Q: What chemical problem does this site on the BolA protein from Tremellales pose?

A: It mixes nonpolar side chains with amides and charged groups across helix, loop and strand. A binder has to cover the greasy parts while leaving the polar groups with hydrogen-bond partners or access to water.

Q: The target sequence is: MSSSSSSTASSNTRQATRIPGPVETSIQQKIIENFEPVLLRVYNDSSKHAHHSAMRAQGGGNGETHFAIHLVSPSFKGKTSIARHRMVNALLKDEFDNKGLHALSLRLKTPEEWEKEGGGEMR

The starting nanobody is: EVQLVESGGGLVRAGGSLRLSCAASLRSSNLIIIELGWFRQDPGKEREFVAAIRRKSGETSYPDSVKGRFTISKDNARNAVYLQMNNLKPEDTAVYYCAVRAMSIRDGEPSDYWGQGTQVTVSS

Co-folded model of the target and the binder:
């Protein structure tokens, strides 16, 4: 546990003001359990894609088919971008196969990479 | 909510050893503990980082002031964390706090939780 203080409260509260659906909750739970994130942001992008016929065929018109995930985790140390994507996709296989998840847009960084991009200092 | 109960503090001579224990109780199914640790504080000073351990990976972290003398360990089945303190010095005298970082599965937000503290006193 680092001794650093939190300073970015206002930008992080938009998800706290709504109740996530079951797919979003499952994604967050699995990622937290398996990657122990420094940062996790999960955005439901399903409204941008609601016209897809594949979502109708799978019964996935429940508004939880497309997510964007920004994940900063020490678990990505030494992993290529392809390996990181495979780790997340493998973790969420049940959501893809059985719960109507159709697509993920992933931004997967180590804490060191995130700090170099100014994320930890930008607050 | 997470409740933390520390034990194992006390008085010891310089060069001695103590083992601190902390048990964490989760009262909400919406929180997942991701990291556990120990901090210490002298009166009137800022809280000082002592040790941390990640719950899943077991990766540990220590400042130079305690490295090689203190060892953090965990028992995930009991949601417990321990601090083995060897070769204690008078400057190690402080109130020691157990701490956990948990994340909410509802919004991904981290929160830190603290115990009430246990006194460690090292006499010369």
């Amino acid at each position: 546990m680092s001794s650093s203080s939190s300073s970015t409260a206002s930008s992080n509260t938009r998800q706290a003001t709504r109740i996530p659906g079951p797919v979003e909750t499952s994604i967050q739970q699995k990622i937290i359990e398996n990657f122990e994130p420094v940062l996790l942001r999960v955005y439901n992008d399903s409204s941008k894609h609601a016209h897809h016929s594949a979502m109708r065929a799978q019964g996935g018109g429940n508004g939880e088919t497309h997510f964007a995930i920004h994940l900063v985790s020490p678990s990505f140390k030494g992993k290529t971008s392809i390996a990181r994507h495979r780790m997340v996709n493998a973790l969420l296989k049940d959501e893809f196969d059985n719960k109507g998840l159709h697509a993920l847009s992933l931004r997967l960084k180590t804490p060191e990479e995130w700090e170099k991009e100014g994320g930890g200092e930008m607050r | 909510e997470v409740q933390l109960v520390e034990s194992g503090g006390g008085l010891v001579r310089a060069g001695g050893s103590l083992r601190l224990s902390c048990a964490a109780s989760l009262r909400s199914s919406n929180l997942i503990i991701i990291e556990l640790g120990w901090f210490r504080q002298d009166p009137g000073k800022e809280r000082e980082f002592v040790a941390a351990i990640r719950r899943k990976s077991g990766e540990t972290s220590y400042p130079d002031s305690v490295k090689g003398r203190f060892t953090i360990s965990k028992d995930n089945a009991r949601n417990a964390v321990y601090l083995q303190m060897n070769n204690l010095k008078p400057e190690d005298t402080a109130v020691y706090y157990c701490a956990v970082r948990a994340m909410s599965i509802r919004d991904g937000e981290p929160s830190d939780y603290w115990g009430q503290g246990t006194q460690v006193t090292v006499s010369s």

Both are numbered sequentially, without an antibody scheme. How are replacements judged?

A: Every structure and every effect on binding is a computational prediction, not a measurement. Each variant is built on the current lead and compared with it.

Q: Is D107F with D112I an upgrade over the starting design?

A: No, it's a large predicted downgrade. Binder Asp107 in CDR3 hydrogen-bonds through its backbone to target Gln28, while binder Asp112 has no stable contact. With both made hydrophobic, the nanobody cannot be placed reliably, and neither replacement can be blamed alone.

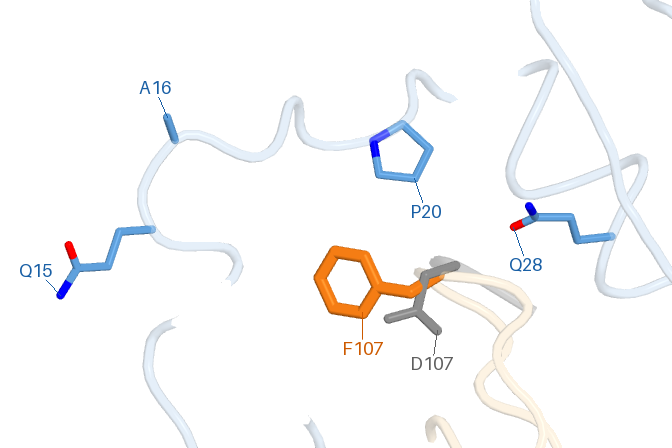
D107F, with the old side chain gray, the new one orange, and target Gln15, Ala16, Pro20 and Gln28 blue. In every panel, a dashed line is a polar contact in that particular model; some don't hold up in repeat predictions, and the text doesn't count them.

Q: Is R54G expected to enhance or reduce affinity?

A: It's expected to reduce it sharply. Binder Arg54 in CDR2 forms a salt bridge with target Glu36, hydrogen-bonds to its backbone and rests against target Pro74. Glycine has no side chain to do this, and no dependable pose emerges, suggesting that the starting design relies on those contacts.

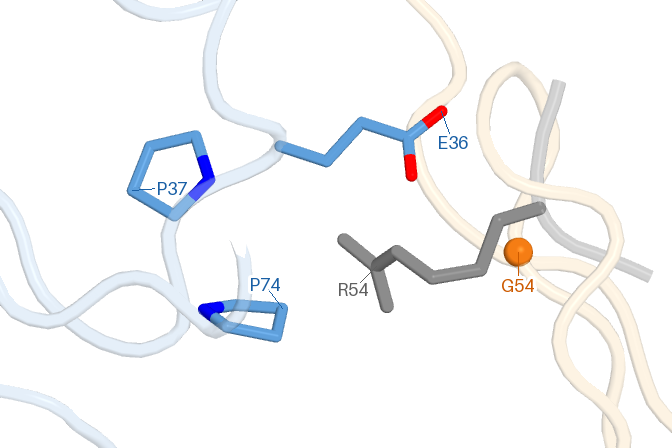
R54G beside target Glu36, Pro37 and Pro74.

Q: Does the variant with R55E, R101L, M103L and S104K retain less affinity?

A: Yes, far less is predicted. Binder Met103 lies against target Ile32 and Pro37, whereas binder Arg55 and Ser104 only graze the target and Arg101 makes no lasting contact. The variant has no clear binding position. Repulsion between the new glutamate and target Glu36 is one possible cause.

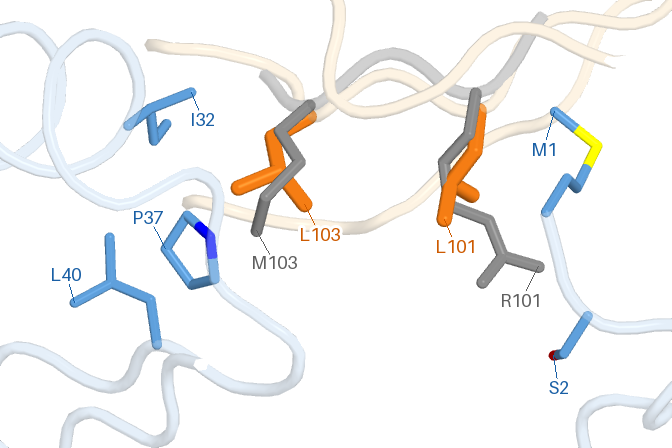
R101L and M103L laid onto the earlier pose, with target Ile32, Pro37 and Leu40.

Q: Is E35L an upgrade?

A: Yes, it's a predicted upgrade and becomes the current lead. Neither residue at this CDR1 position steadily touches the target. The pose shifts, with binder Arg55 gaining a backbone hydrogen bond to target Glu36 and binder Arg54 losing its salt bridge. The benefit seems indirect, perhaps through packing within the nanobody.

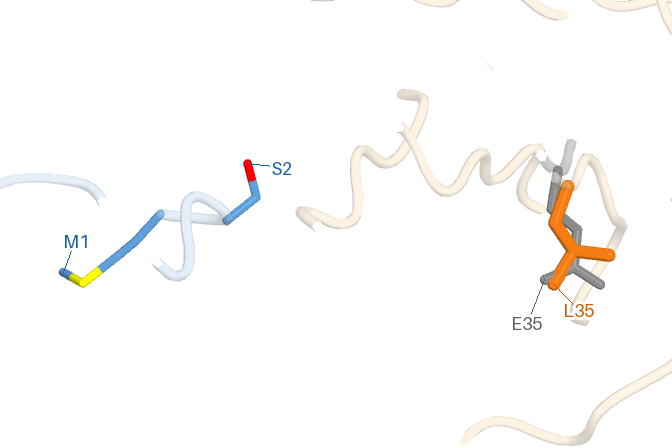
E35L with target Met1 and Ser2.

Q: Should G108T enhance or reduce affinity?

A: It's expected to reduce it. Binder Gly108 has a backbone hydrogen bond to target Gln28; threonine instead pairs backbones with target Leu40 and leans on target Arg41. The nanobody moves, and its Arg54 regains the salt bridge, but its Arg54 and Arg55 lose their earlier hydrogen bonds to target Glu36. Such losses may outweigh the gains.

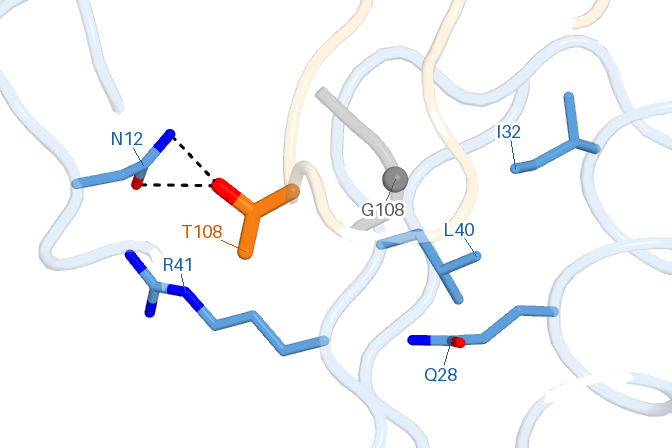
G108T near target Gln28, Leu40 and Arg41.

Q: Does P110R retain less affinity than the current lead?

A: Yes, much less, by prediction. Binder Pro110 has no stable target contact, yet arginine leaves the pose uncertain. The contacts don't explain this, though proline's rigidity may help shape CDR3.

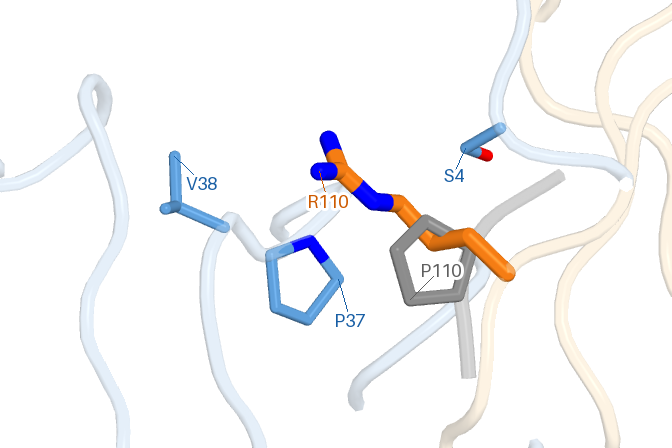
P110R with target Ser4, Pro37 and Val38.

Q: Is L36M with S111H an upgrade?

A: Yes, it's a modelled upgrade, and both carry forward. Neither binder position, one in CDR1 and one in CDR3, holds a target contact before or after, so the interface offers no explanation.

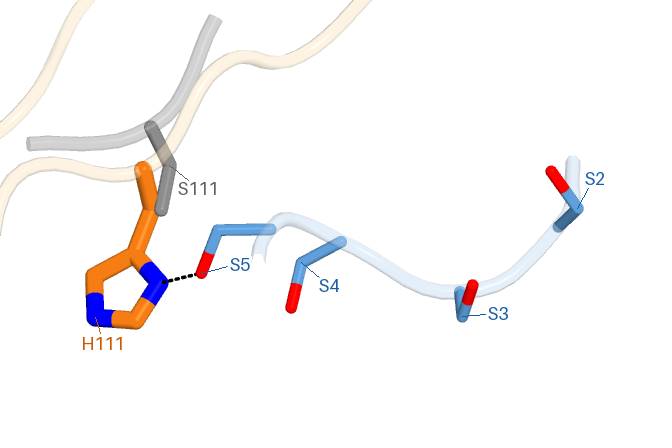
S111H with target Ser2 through Ser5.

Q: Is combining R54G and P110R expected to be enhancing or reducing?

A: It's expected to be strongly reducing. Binder Gly54 only brushes target Glu36, giving up arginine's hydrogen bond and packing. Binder Arg110 bonds to the backbone of target Val38, and binder Lys56 and Ser57 gain hydrogen bonds to target Asn34 and Glu36 respectively, but these apparently don't compensate.

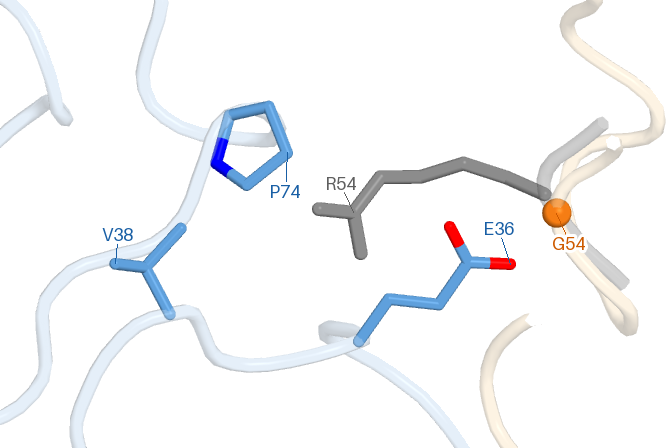
R54G with target Glu36, Val38 and Pro74.

Q: Does the variant with R54K, R55K, R106Y and G108P retain less affinity?

A: Yes, its computed affinity is far lower. In a shifted pose, binder Lys54 forms a salt bridge with target Glu36, but binder positions 55 and 56 lose their backbone bonds to it. Binder Tyr106 meets target Pro20 and binder Pro108 meets target Leu40 and Arg41, both surrendering backbone bonds to target Gln28. Keeping CDR2's charge seems insufficient to keep its geometry here.

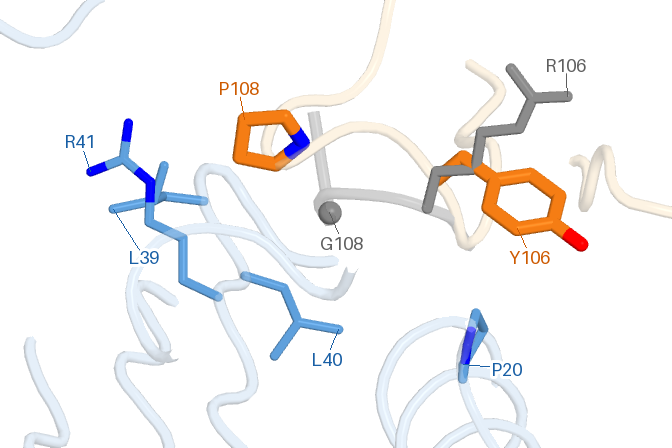
G108P and R106Y, with the old binder laid onto the new pose, near target Pro20, Leu40 and Arg41.

Q: Are R54G, R106L, D107N and G108T together an upgrade?

A: Yes, they're a predicted upgrade and form the new current lead. Binder Leu106 keeps the backbone bond to target Gln28 and adds nonpolar contact with target Pro20. Binder Asn107 and Thr108 lose their bonds to that glutamine, but threonine nestles against it and target Leu40, hydrogen-bonding to the leucine's backbone.

Binder Gly54 again nearly lets go of target Glu36, while binder Ser57 bonds to it and binder Lys56 bonds to target Asn34. R54G and G108T each fare poorly alone in earlier leads, so their effects appear to depend on context.

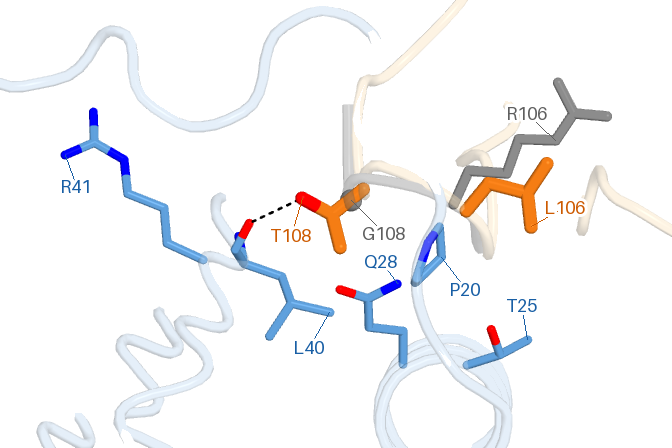
G108T and R106L with target Pro20, Gln28 and Leu40.

Q: Is K56I expected to enhance or reduce affinity?

A: It's expected to reduce it greatly. Binder Lys56 hydrogen-bonds to target Asn34 through its side chain and to target Glu36 through its backbone. Isoleucine lacks the polar tip and, in an altered pose, contacts target Pro111 and Glu115 instead. Lysine probably helps locate CDR2.

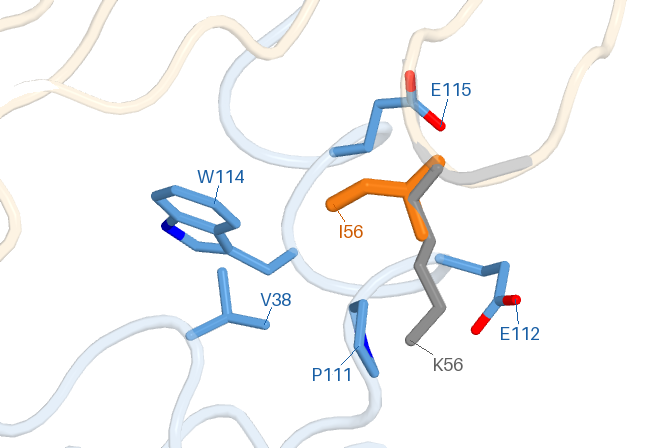
K56I, with the old binder laid onto the new pose, near target Pro111 and Glu115.

Q: Do I34K, G54R, M103V and L106F together leave less affinity?

A: Yes, far less is predicted, with no trustworthy pose. In the current lead, binder Ile34 rests on target Glu36, binder Met103 on target Ile32 and Pro37, and binder Leu106 on target Pro20. Valine may be too short to replace methionine, but the cause isn't isolated.

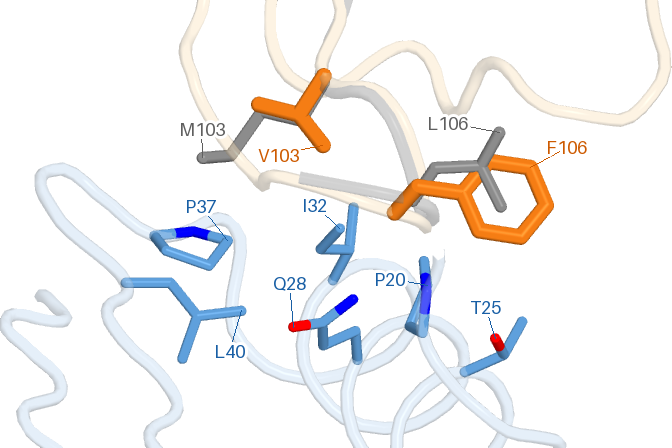
L106F and M103V laid onto the earlier pose, with target Pro20, Ile32 and Pro37.

Q: Is the variant with I32F, R55K, L106P and N107Y an upgrade?

A: No, it's a predicted downgrade. Binder Phe32 and Lys55 keep their predecessors' contacts, and binder Pro106 and Tyr107 reach target Arg18. However, the pose moves, and binder Ile105 loses its packing against target Thr25 and Gln29 and its bond to target Gln28. That hold on the helix may matter more than the added reach.

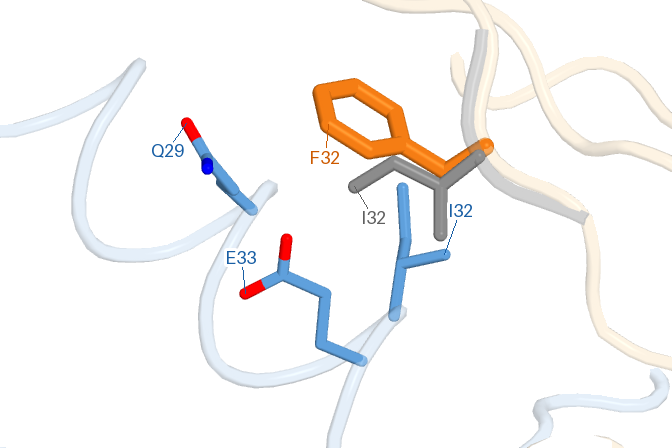
I32F, with the old binder laid onto the new pose, beside target Gln29, Ile32 and Glu33.

Q: Should I105L with L106F be enhancing or reducing?

A: It's expected to be strongly reducing. Binder Leu105 keeps isoleucine's helix contacts, while binder Phe106 stays on target Pro20 but loses the backbone bond to target Gln28 as the pose shifts. These modest differences hardly explain so large a drop.

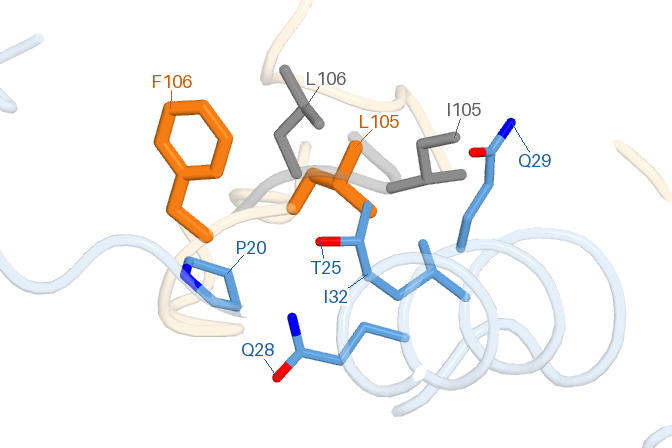
I105L and L106F with target Pro20, Thr25, Gln28 and Gln29.

Q: Does S57L with L106F retain less affinity?

A: No, it's predicted to retain about the same, so the current lead stays. Binder Leu57 trades serine's side-chain hydrogen bond for packing against target Glu36, Pro74 and Ser75. Binder Phe106 covers target Pro20 and Thr25, and both positions keep their backbone bonds. Phenylalanine thus seems tolerable in this pairing.

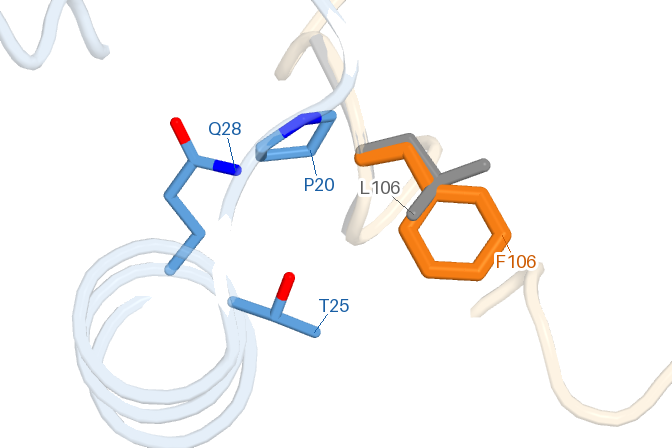
L106F with target Pro20, Thr25 and Gln28.

Q: Which design comes out best overall?

A: The one carrying E35L, L36M, R54G, R106L, D107N, G108T and S111H. Its interface is confidently modelled, and its predicted binding is far better than the starting design's.

Its sequence is: EVQLVESGGGLVRAGGSLRLSCAASLRSSNLIIILMGWFRQDPGKEREFVAAIGRKSGETSYPDSVKGRFTISKDNARNAVYLQMNNLKPEDTAVYYCAVRAMSILNTEPHDYWGQGTQVTVSS

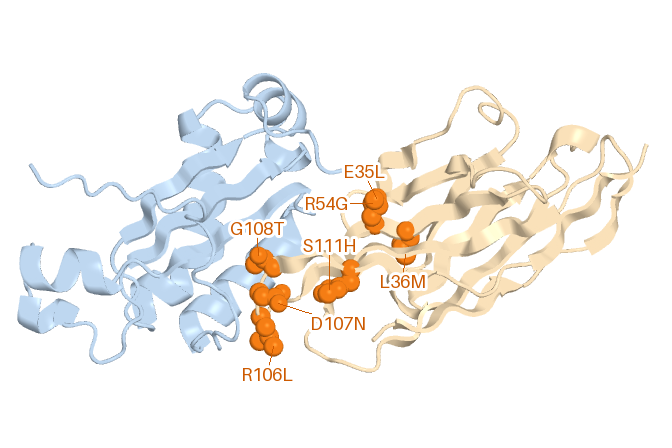
The whole final complex, with the target pale blue, the binder pale orange and side chains that differ from the start as orange spheres.

Q: What does this target want from a binder?

A: The predictions favor backbone hydrogen bonds from binder positions 55 to 57 to target Glu36, with binder Lys56 also reaching target Asn34. A salt bridge to that glutamate appears optional.

They also favor aliphatic side chains: binder Ile32, Met103 and Ile105 along the target helix, binder Ile34 against target Glu36, and binder Leu106 on target Pro20. The backbone at binder 105 and 106 satisfies target Gln28, and binder Thr108, in the right context, offers target Leu40 both packing and a hydroxyl. Away from the interface, leucine is preferred to glutamate at binder 35.

The predictions disfavor isoleucine at binder 56, arginine at binder 110, and removing binder Arg54 on its own. Variants altering binder Met103 or Ile105 also fare badly, though always alongside other replacements. Above all, the predictions warn against gaining new contacts by pulling CDR2 off the target loop or CDR3 off the helix.